# A nanobody against a RelE-like nuclease domain

This site posed a problem of mixed chemistry: aromatic and aliphatic side chains on a few strands and loops lay among glutamates, arginines and exposed backbone. A binder had to cover the nonpolar surface while accommodating polar groups that are costly to strip of water. The target was the Phage-Barnase-EndoU-ColicinE5/D-RelE like nuclease 3 domain-containing protein from Eubacteriales, and the binder was a 120-residue nanobody.

Target sequence: MIDKYKAYKKVGVINAEAATKLGFEFYGDVYASPGVLRHIIRRHGKQLTRNIKDNLTIIIERIICSPDYIGMNRRKTEIGAIELVKKIDSYIMLVLEFDTQNRYLYVASMYPVTKSKMKNKLYSGSIKEAV

Starting nanobody: QGQLVESGGGLVQPGGSLRLSCADAGDISRFLSLAWYRQAPGKERELVARIPIQDYTNYADFVKGRFTISRDNAKSTLYLQMNSLKPEDTAMYYCARKRGIFISDPFKYWGQGTRVTVSA

Computed backbone of the complex, before any changes:
């Protein structure tokens, strides 16, 4: 699963109680590859503050630990993706996906979301307050 | 995505046992939640037992430790071991599966069912 020389980092956990409360079938450790961290900066770095860029792993851990909003994205695949949002410097969306073959959760993307998009997501019901 | 084949139903006396099987030509491990449902005549379909891809299983209250759901990914088969059967267990039993990661995702993949009759 994880290559010792290209090891994914554990960046959080969704335990069974949290999974049930949030409405997820699967729970467990959440991993992030070095590649996805570089991708986040390359794709979204101009839209992220230096605080977030300099502390990516810590920010990811905070979002997983205590998200402000949660969402269920079913548009791309029948399996779906978990969306977690936390307001830090801006609203930061963290997208988690499930690897069915190797059976773990992983960070797929992270990016800022505008207030306008947050309002639209809340209105449509695609995202809701976590607590 | 071929037809699912449920088997193991039949006529049994109260107190008896049956083992239901649900075989899939595809790869059952690609589904995140597997379940058995049942429907008695004139009643709505109801959940009997559910097993997510994780180790934790859920059972309906009426099971009371009499039924055990399990799966064998190598054989691509879902099982329901039914013990201490009662006449109230008489129903059509269905295998159900879904791929979604959310509890609210509907079960979309159903078998044709296998009949269980428990009579004195």
């Amino acid at each position: 699963m994880i290559d010792k020389y290209k090891a994914y980092k554990k960046v959080g956990v969704i335990n069974a109680e949290a999974a049930t409360k949030l409405g997820f079938e699967f729970y467990g450790d959440v991993y992030a590859s070095p590649g996805v961290l570089r991708h986040i900066i390359r794709r979204h770095g101009k839209q992220l503050t230096r605080n977030i860029k300099d502390n990516l792993t810590i920010i990811i851990e905070r979002i997983i630990c205590s998200p402000d909003y949660i969402g269920m994205n079913r548009r791309k695949t029948e399996i779906g993706a978990i969306e977690l949002v936390k307001k830090i410097d801006s609203y930061i969306m963290l997208v988690l996906e499930f690897d069915t073959q190797n059976r773990y959760l992983y960070v797929a993307s992270m990016y800022p979301v505008t207030k306008s998009k947050m309002k639209n997501k809340l209105y449509s019901g695609s995202i809701k307050e976590a607590v | 995505q071929g037809q699912l084949v449920e088997s193991g139903g039949g006529l049994v006396q109260p107190g008896g046992s049956l083992r239901l099987s649900c075989a899939d030509a595809g790869d059952i491990s690609r589904f995140l939640s597997l379940a058995w449902y049942r429907q008695a005549p004139g009643k709505e379909r109801e959940l009997v037992a559910r097993i997510p891809i994780q180790d934790y299983t859920n059972y309906a209250d009426f099971v009371k430790g009499r039924f055990t759901i399990s799966r064998d990914n190598a054989k691509s088969t879902l099982y329901l071991q039914m013990n201490s059967l009662k006449p109230e267990d008489t129903a059509m039993y269905y295998c159900a599966r879904k791929r979604g990661i959310f509890i609210s995702d509907p079960f979309k993949y159903w078998g044709q069912g296998t009949r269980v009759t428990v009579s004195a």

The structures and binding effects described here were computed, so they are plausible estimates and not measurements. Residues are numbered sequentially along each chain, without an antibody numbering scheme. Each trial made substitutions in the template, meaning the best design up to that point.

## CDR3 and CDR2 against the target's loops

Trial 1 set Ile101Asn with Tyr109Asp against the starting template, and predicted binding was weaker. The binder's Ile101 had nestled against target Ile79, Gly80, Ile82 and Phe98, while its backbone hydrogen-bonded to those of Glu25 and Ile79. Binder Tyr109 had rested on target Glu78 and hydrogen-bonded to it. The variant could not be placed reliably and was dropped. An amide in a nonpolar patch and an acid beside a glutamate were both plausible causes.

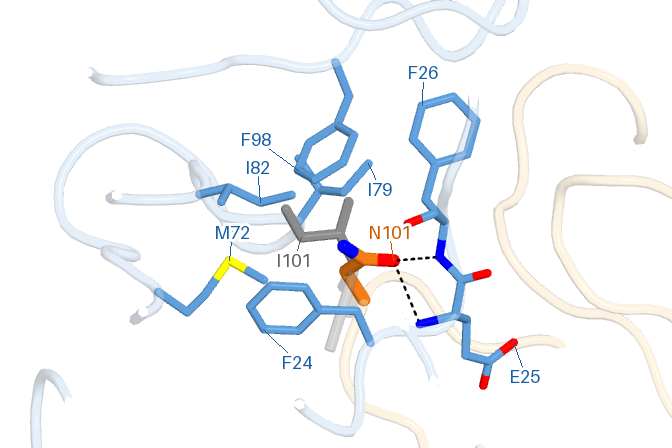
Ile101Asn is shown with the old side chain in gray, the new one in orange, and target residues including Ile79, Ile82 and Phe98 in blue. Only one of the repeated predictions is pictured each time, with dashes for its possible hydrogen bonds; the text counts only contacts that most of the models share.

In trial 2 the binder was changed by Gln54Asn, with no net effect on computed binding. The shorter CDR2 amide still lay against target Phe26 and Tyr27 and still hydrogen-bonded to the Tyr27 backbone, so either length apparently served. Elsewhere, gains such as a salt bridge from binder Lys108 to target Glu78 came alongside some lost packing. The template kept its glutamine.

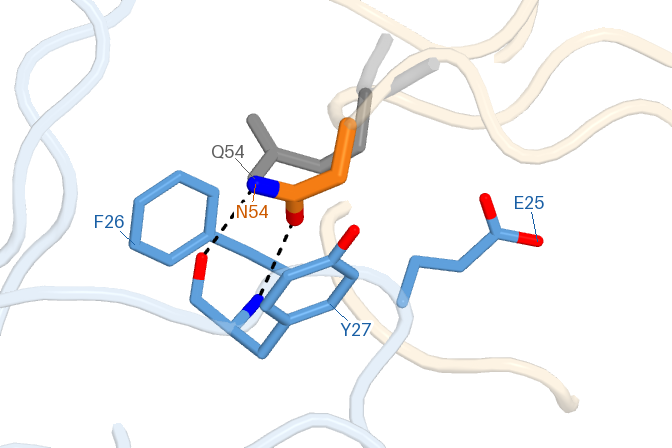
Gln54Asn is shown beside target Glu25, Phe26 and Tyr27.

## Around the target's Glu25

In trial 3 the model indicated that Ser33Ala strengthened the interface. This CDR1 position only grazed target Glu25, as either serine or alanine, so the contacts did not explain the gain. Alanine kept the side chain small while removing its hydroxyl, and it was carried into the template.

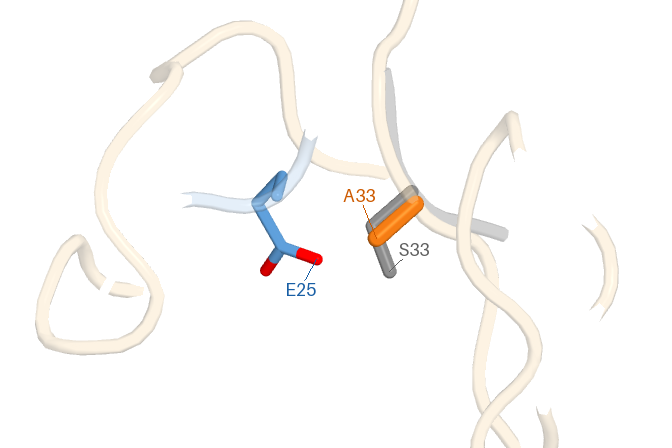
Ser33Ala is shown with target Glu25.

The predicted effect of Arg30His with Lys98Tyr, in trial 4, was that binding became much weaker. Binder Arg30 in CDR1 had only skimmed target Thr100 and Gln101, whereas Lys98 in CDR3 had lain along target Glu25 and formed a salt bridge with it. No dependable arrangement of the complex emerged, and the pair was discarded. Loss of the lysine's charge was the natural suspect, though this trial could not separate the two substitutions.

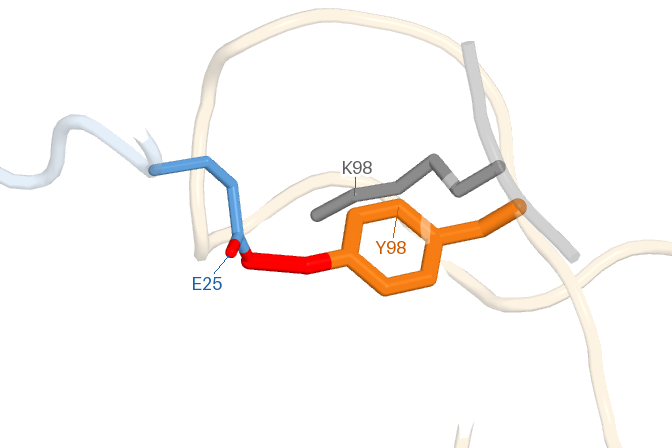
Lys98Tyr is shown with target Glu25.

Trial 5 compared Gln54Asn plus Ile103Pro with the template, and modelled binding was far weaker. Binder Ile103 in CDR3 had covered target Gly23, Phe24 and Glu25, with a backbone hydrogen bond to Gly23. The variant had no trustworthy placement and was set aside. Since Gln54Asn had earlier preserved its contacts and been neutral, suspicion fell on proline, which lacks a backbone NH and restricts the shape of a loop.

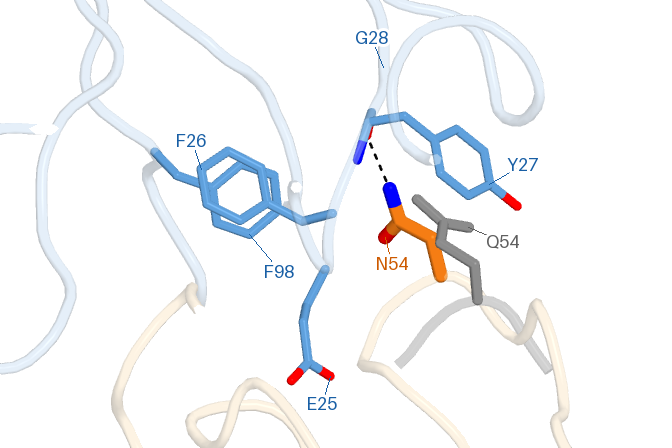
Gln54Asn is shown among target Glu25, Phe26, Tyr27, Gly28 and Phe98.

## The Phe26 and Tyr27 edge and its neighbours

For trial 6 the binder received Gln54Asn and Tyr56Val, and what followed was a predicted enhancement of binding. Asn54 again preserved the packing on target Phe26 and Tyr27 and the bond to the Tyr27 backbone. Also in CDR2, Tyr56 had brushed target Phe24, and valine brushed Tyr27 instead. The earlier neutrality of Gln54Asn pointed to the valine or the combination, although such faint contacts offered no mechanism. Both substitutions entered the template.

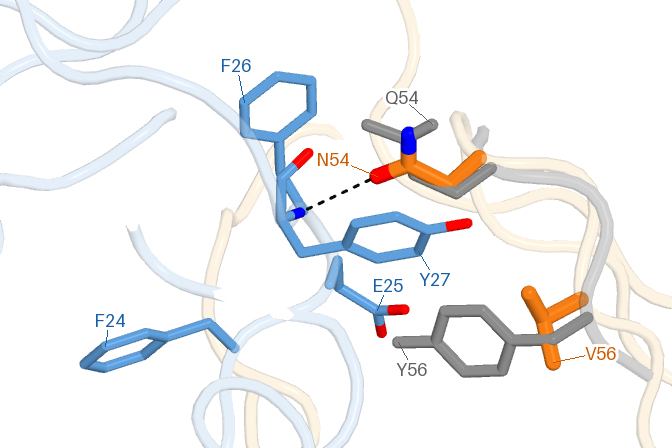
Gln54Asn and Tyr56Val are shown along target Phe24, Glu25, Phe26 and Tyr27.

According to the model, Ser29Trp with Asn54Met weakened the interface in trial 7. Binder Ser29 in CDR1 had hydrogen-bonded through its backbone to target Arg103, but tryptophan held no consistent contact. Methionine still covered target Phe26 and Tyr27 without bonding to the Tyr27 backbone. Nearby, binder Ile53 gained a backbone bond to target Arg103 but lost its packing on Phe98 and Arg103. Either substitution could have been responsible, and neither was kept.

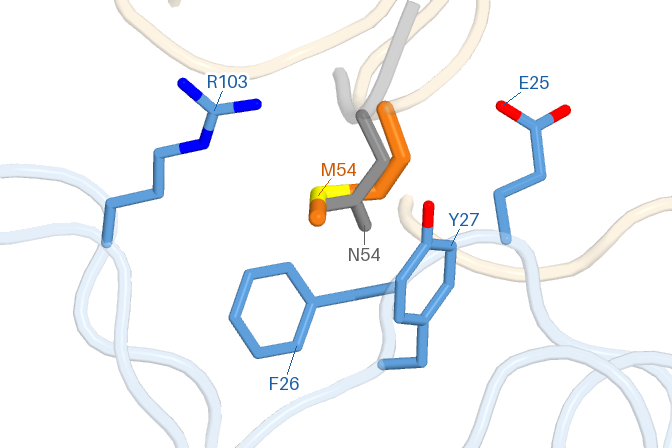
Asn54Met is shown with target Glu25, Phe26, Tyr27 and Arg103.

In trial 8 the expected effect of Asn54Leu with Arg99Asn was that binding became much weaker. Leucine kept the aromatic contacts but gave up the bond to the backbone of target Tyr27. In CDR3, Asn99 still touched target Glu78 but could not replace the arginine's salt bridge. Both positions thus retained packing and lost a polar interaction, which may explain the fall, though some CDR1 and CDR3 contacts also disappeared. The template stood.

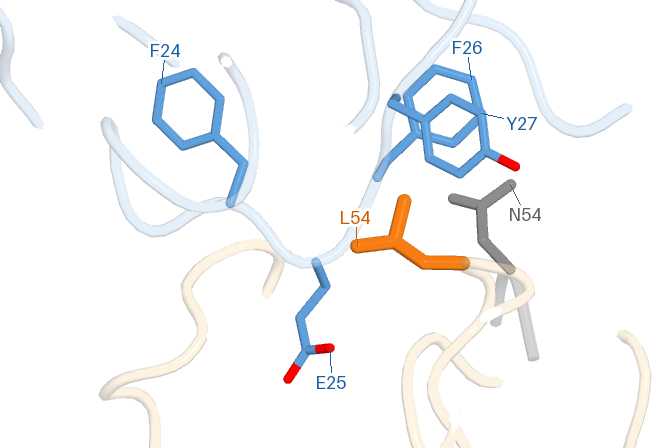
Asn54Leu is shown against target Phe24, Glu25, Phe26 and Tyr27.

Trial 9 put Ala33Leu with Ile103Tyr against the template, and predicted binding was far weaker. Binder Ala33 had sat at the fringe of target Glu25, and Ile103 had run along the target loop from Gly23 to Glu25. Both replacements added bulk near that loop, so crowding was conceivable. With no reliable structure for the variant, neither could be singled out, and both were dropped.

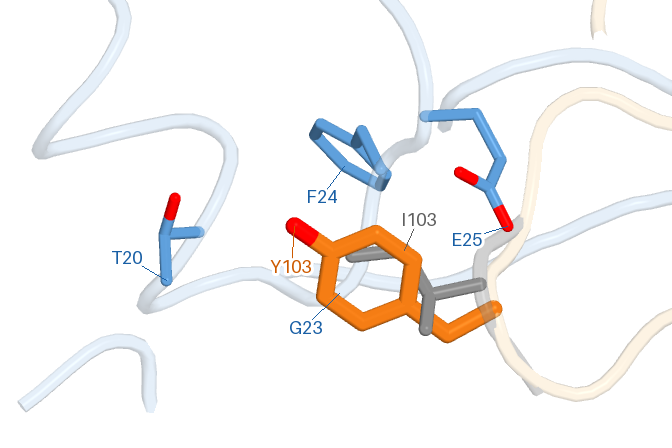
Ile103Tyr is shown near target Thr20, Gly23, Phe24 and Glu25.

The binder was changed by Ile53Asn and Asn54Ser in trial 10, and computed binding was impaired. Ile53 in CDR2 had fitted against target Phe26, Phe98 and Arg103, whereas asparagine offered only a hydrogen bond to Arg103. Binder Ser54 still touched target Tyr27 but lost Phe26 and the backbone bond. The new polar contact seemingly could not repay what the two positions had surrendered, and the template was retained.

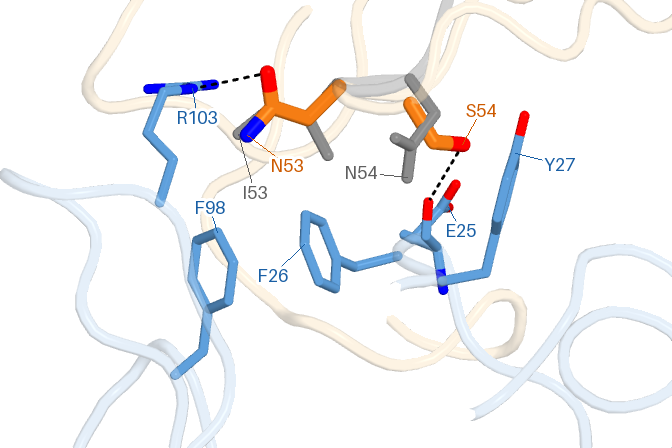
Ile53Asn and Asn54Ser are shown with target Glu25, Phe26, Tyr27, Phe98 and Arg103.

In trial 11 the model had Lys98Leu greatly weakening the interface. Leucine offered hydrocarbon in place of the lysine's chain but no charge to pair with target Glu25, and the binder could no longer be positioned with confidence. This lone substitution, which was not kept, supported the suspicion from trial 4 that the salt bridge mattered. Covering a carboxylate while removing one of its partners is usually expensive.

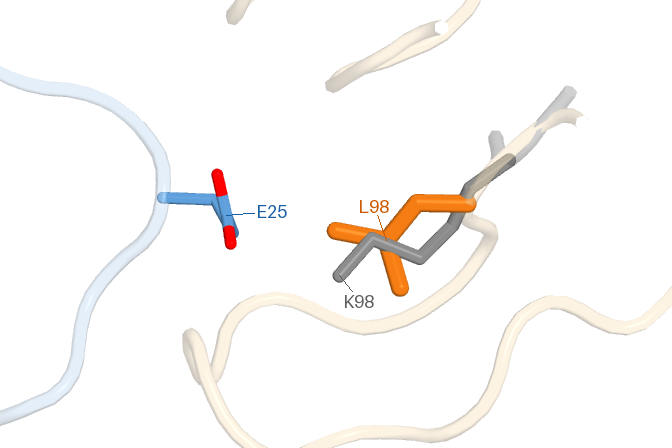
Lys98Leu is shown beside target Glu25.

The expected effect of Asn54Leu alone, in trial 12, was that binding became weaker. As with methionine, packing on target Phe26 and Tyr27 survived while the hydrogen bond to the backbone vanished, suggesting that this position needed an amide despite its aromatic neighbours. Binder Val56 gained contact with target Tyr27, and binder Leu32 left target Glu25. The decline was smaller than in trial 8, which implied that Arg99Asn had added its own cost there. Asn54 stayed.

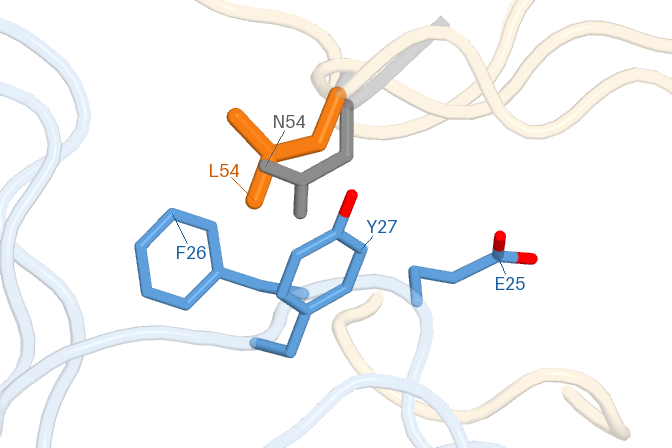
Asn54Leu is shown with target Glu25, Phe26 and Tyr27.

## The patch around the target's Phe98

Trial 13 weighed Pro52Ser against the template, and predicted binding was stronger. Either residue at this CDR2 position made only glancing contact with target Glu25. The gains appeared elsewhere: binder Ile53 made a hydrogen bond from its backbone to target Arg103, and binder Ile101 reached target Phe26. Removing the proline ring may have let the loop settle more closely. Ser52 joined the template.

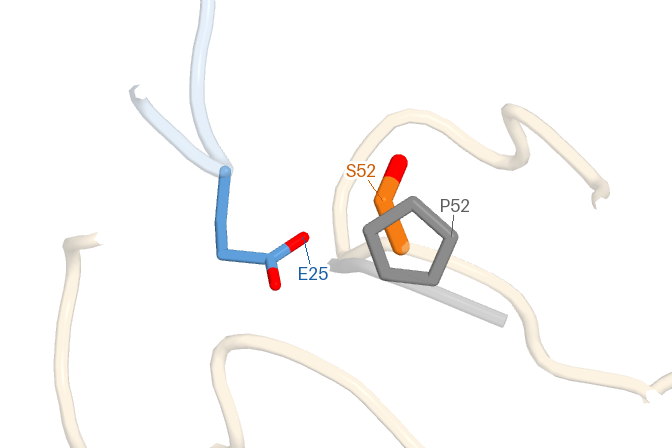
Pro52Ser is shown near target Glu25.

In trial 14 the binder took Ile101His, and a large impairment of modelled binding followed. Histidine stayed against target Ile79, Ile82 and Phe98, reached Met72 and hydrogen-bonded to the Gly80 backbone. However, it lost target Phe26 and the backbone pairing with Ile79, while the binder's adjacent Phe102 came away from target Ala81 and Ile82. The polar ring probably disturbed the seating of CDR3 by more than its new contacts were worth. Isoleucine was retained.

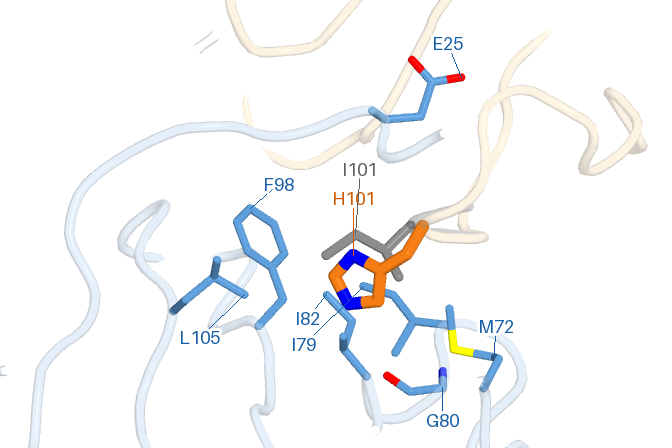
Ile101His is shown among target residues including Met72, Ile79, Gly80, Ile82 and Phe98.

The model suggested in trial 15 that Ile53Leu weakened the interface. Leucine met the same target residues, Phe26, Phe98 and Arg103, but its backbone no longer bonded to Arg103. Binder Ile101 also lost target Phe26, and binder Arg30 lost target Thr100. Because the two isomers are similar in size and hydrophobicity, the position of the branch presumably mattered to the fit. The template kept Ile53.

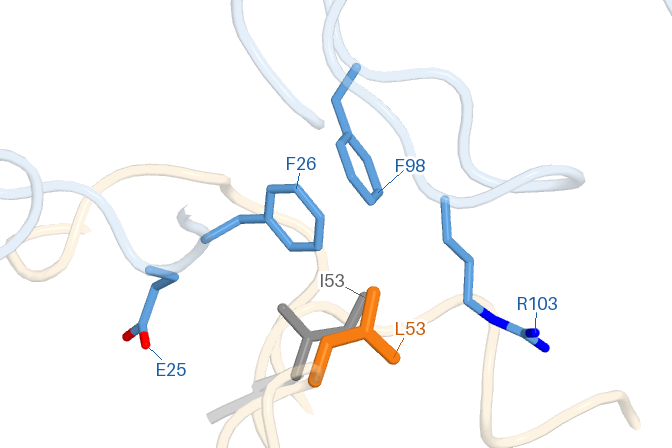
Ile53Leu is shown with target Glu25, Phe26, Phe98 and Arg103.

## The Gly23 loop and the CDR1 side

The expected effect of Ile103Arg, in trial 16, was that binding became neither stronger nor weaker. Arginine retained the backbone bond to target Gly23 and the packing on Gly23 and Glu25, losing only Phe24. Tolerance of so different a side chain suggested that the backbone did much of the work here, consistent with the proline result in trial 5. With no advantage, arginine was not adopted.

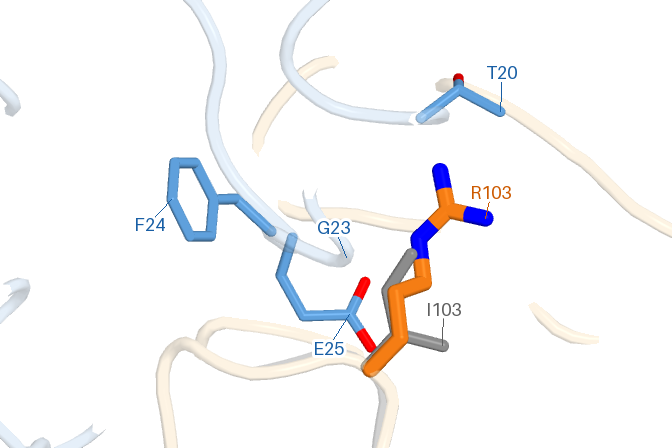
Ile103Arg is shown beside target Thr20, Gly23, Phe24 and Glu25.

Trial 17 compared Ala33Tyr with the template, and computed binding was far weaker. Alanine had lightly touched target Glu25, while tyrosine found no lasting partner. Binder Arg30, Leu32 and Ile101 also lost their packing on target Thr100, Glu25 and Phe26, respectively. A large residue here probably displaced the surrounding loops, which would also fit the leucine-containing variant of trial 9. Alanine remained.

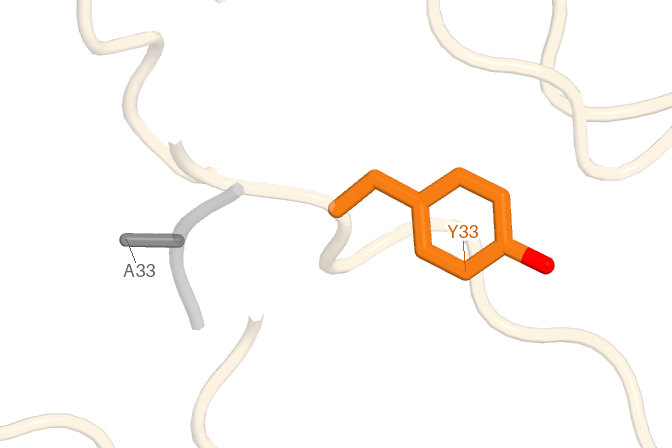
Ala33Tyr is shown with the old binder laid onto the new pose and no target residue near enough to draw.

In trial 18 the predicted effect of Arg30Ser with Ile53Phe was that binding became weaker. In this template, binder Arg30 rested against target Thr100 and Gln101, and serine maintained neither contact. Phenylalanine still met target Phe26, Phe98 and Arg103 but, like leucine, lacked the backbone bond to Arg103. Either loss could have contributed, and the pair was not kept.

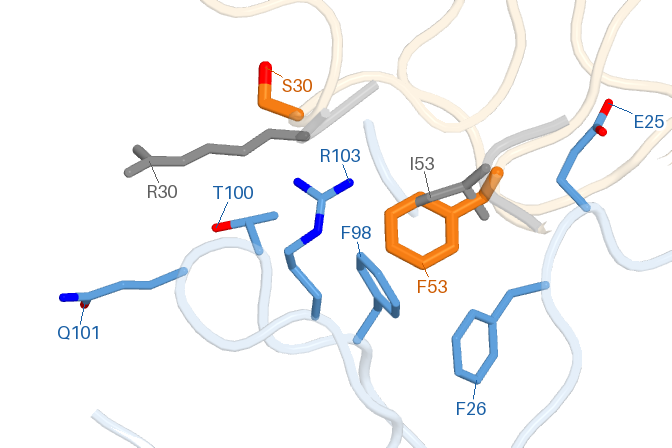
Ile53Phe and Arg30Ser are shown with target residues including Phe26, Phe98, Thr100, Gln101 and Arg103.

## The interface as a whole

The best design was the template established in trial 13, carrying Ser33Ala, Pro52Ser, Gln54Asn and Tyr56Val. Its predicted binding was far better than that of the start, and its interface was modelled with confidence.

Final nanobody: QGQLVESGGGLVQPGGSLRLSCADAGDISRFLALAWYRQAPGKERELVARISINDVTNYADFVKGRFTISRDNAKSTLYLQMNSLKPEDTAMYYCARKRGIFISDPFKYWGQGTRVTVSA

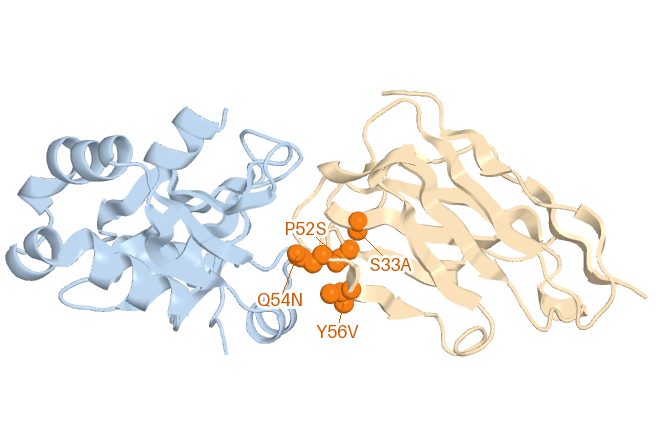
The final complex is shown with the target in pale blue, the binder in pale orange, and the side chains that differ from the start as orange spheres.

The predictions favored a nonpolar centre held in register by backbone hydrogen bonds. Binder Ile101 and Ile53 covered the target's Phe26 and Phe98, and isoleucine was preferred at both, even over leucine at 53. Binder Phe102, which was never varied, extended the packing across target Phe24, Met72 and Ile82. Binder position 103 accepted isoleucine or arginine, both of which preserved the backbone bond to target Gly23.

Around that centre, the predictions favored specific polar partners: binder Lys98 for target Glu25, binder Arg99 for target Glu78, and an asparagine or glutamine at binder position 54 for the backbone of target Tyr27. The binder's Arg50, Asp105 and Tyr109 added polar contacts whose separate worth was not tested. At the margins, the better designs had alanine at 33, serine at 52 and valine at 56, although these hardly touched the target. The changes to avoid, by these predictions, were bulk at 33, loss of positive charge at 98 or 99, a polar residue at 101, a purely hydrophobic one at 54, and probably proline at 103.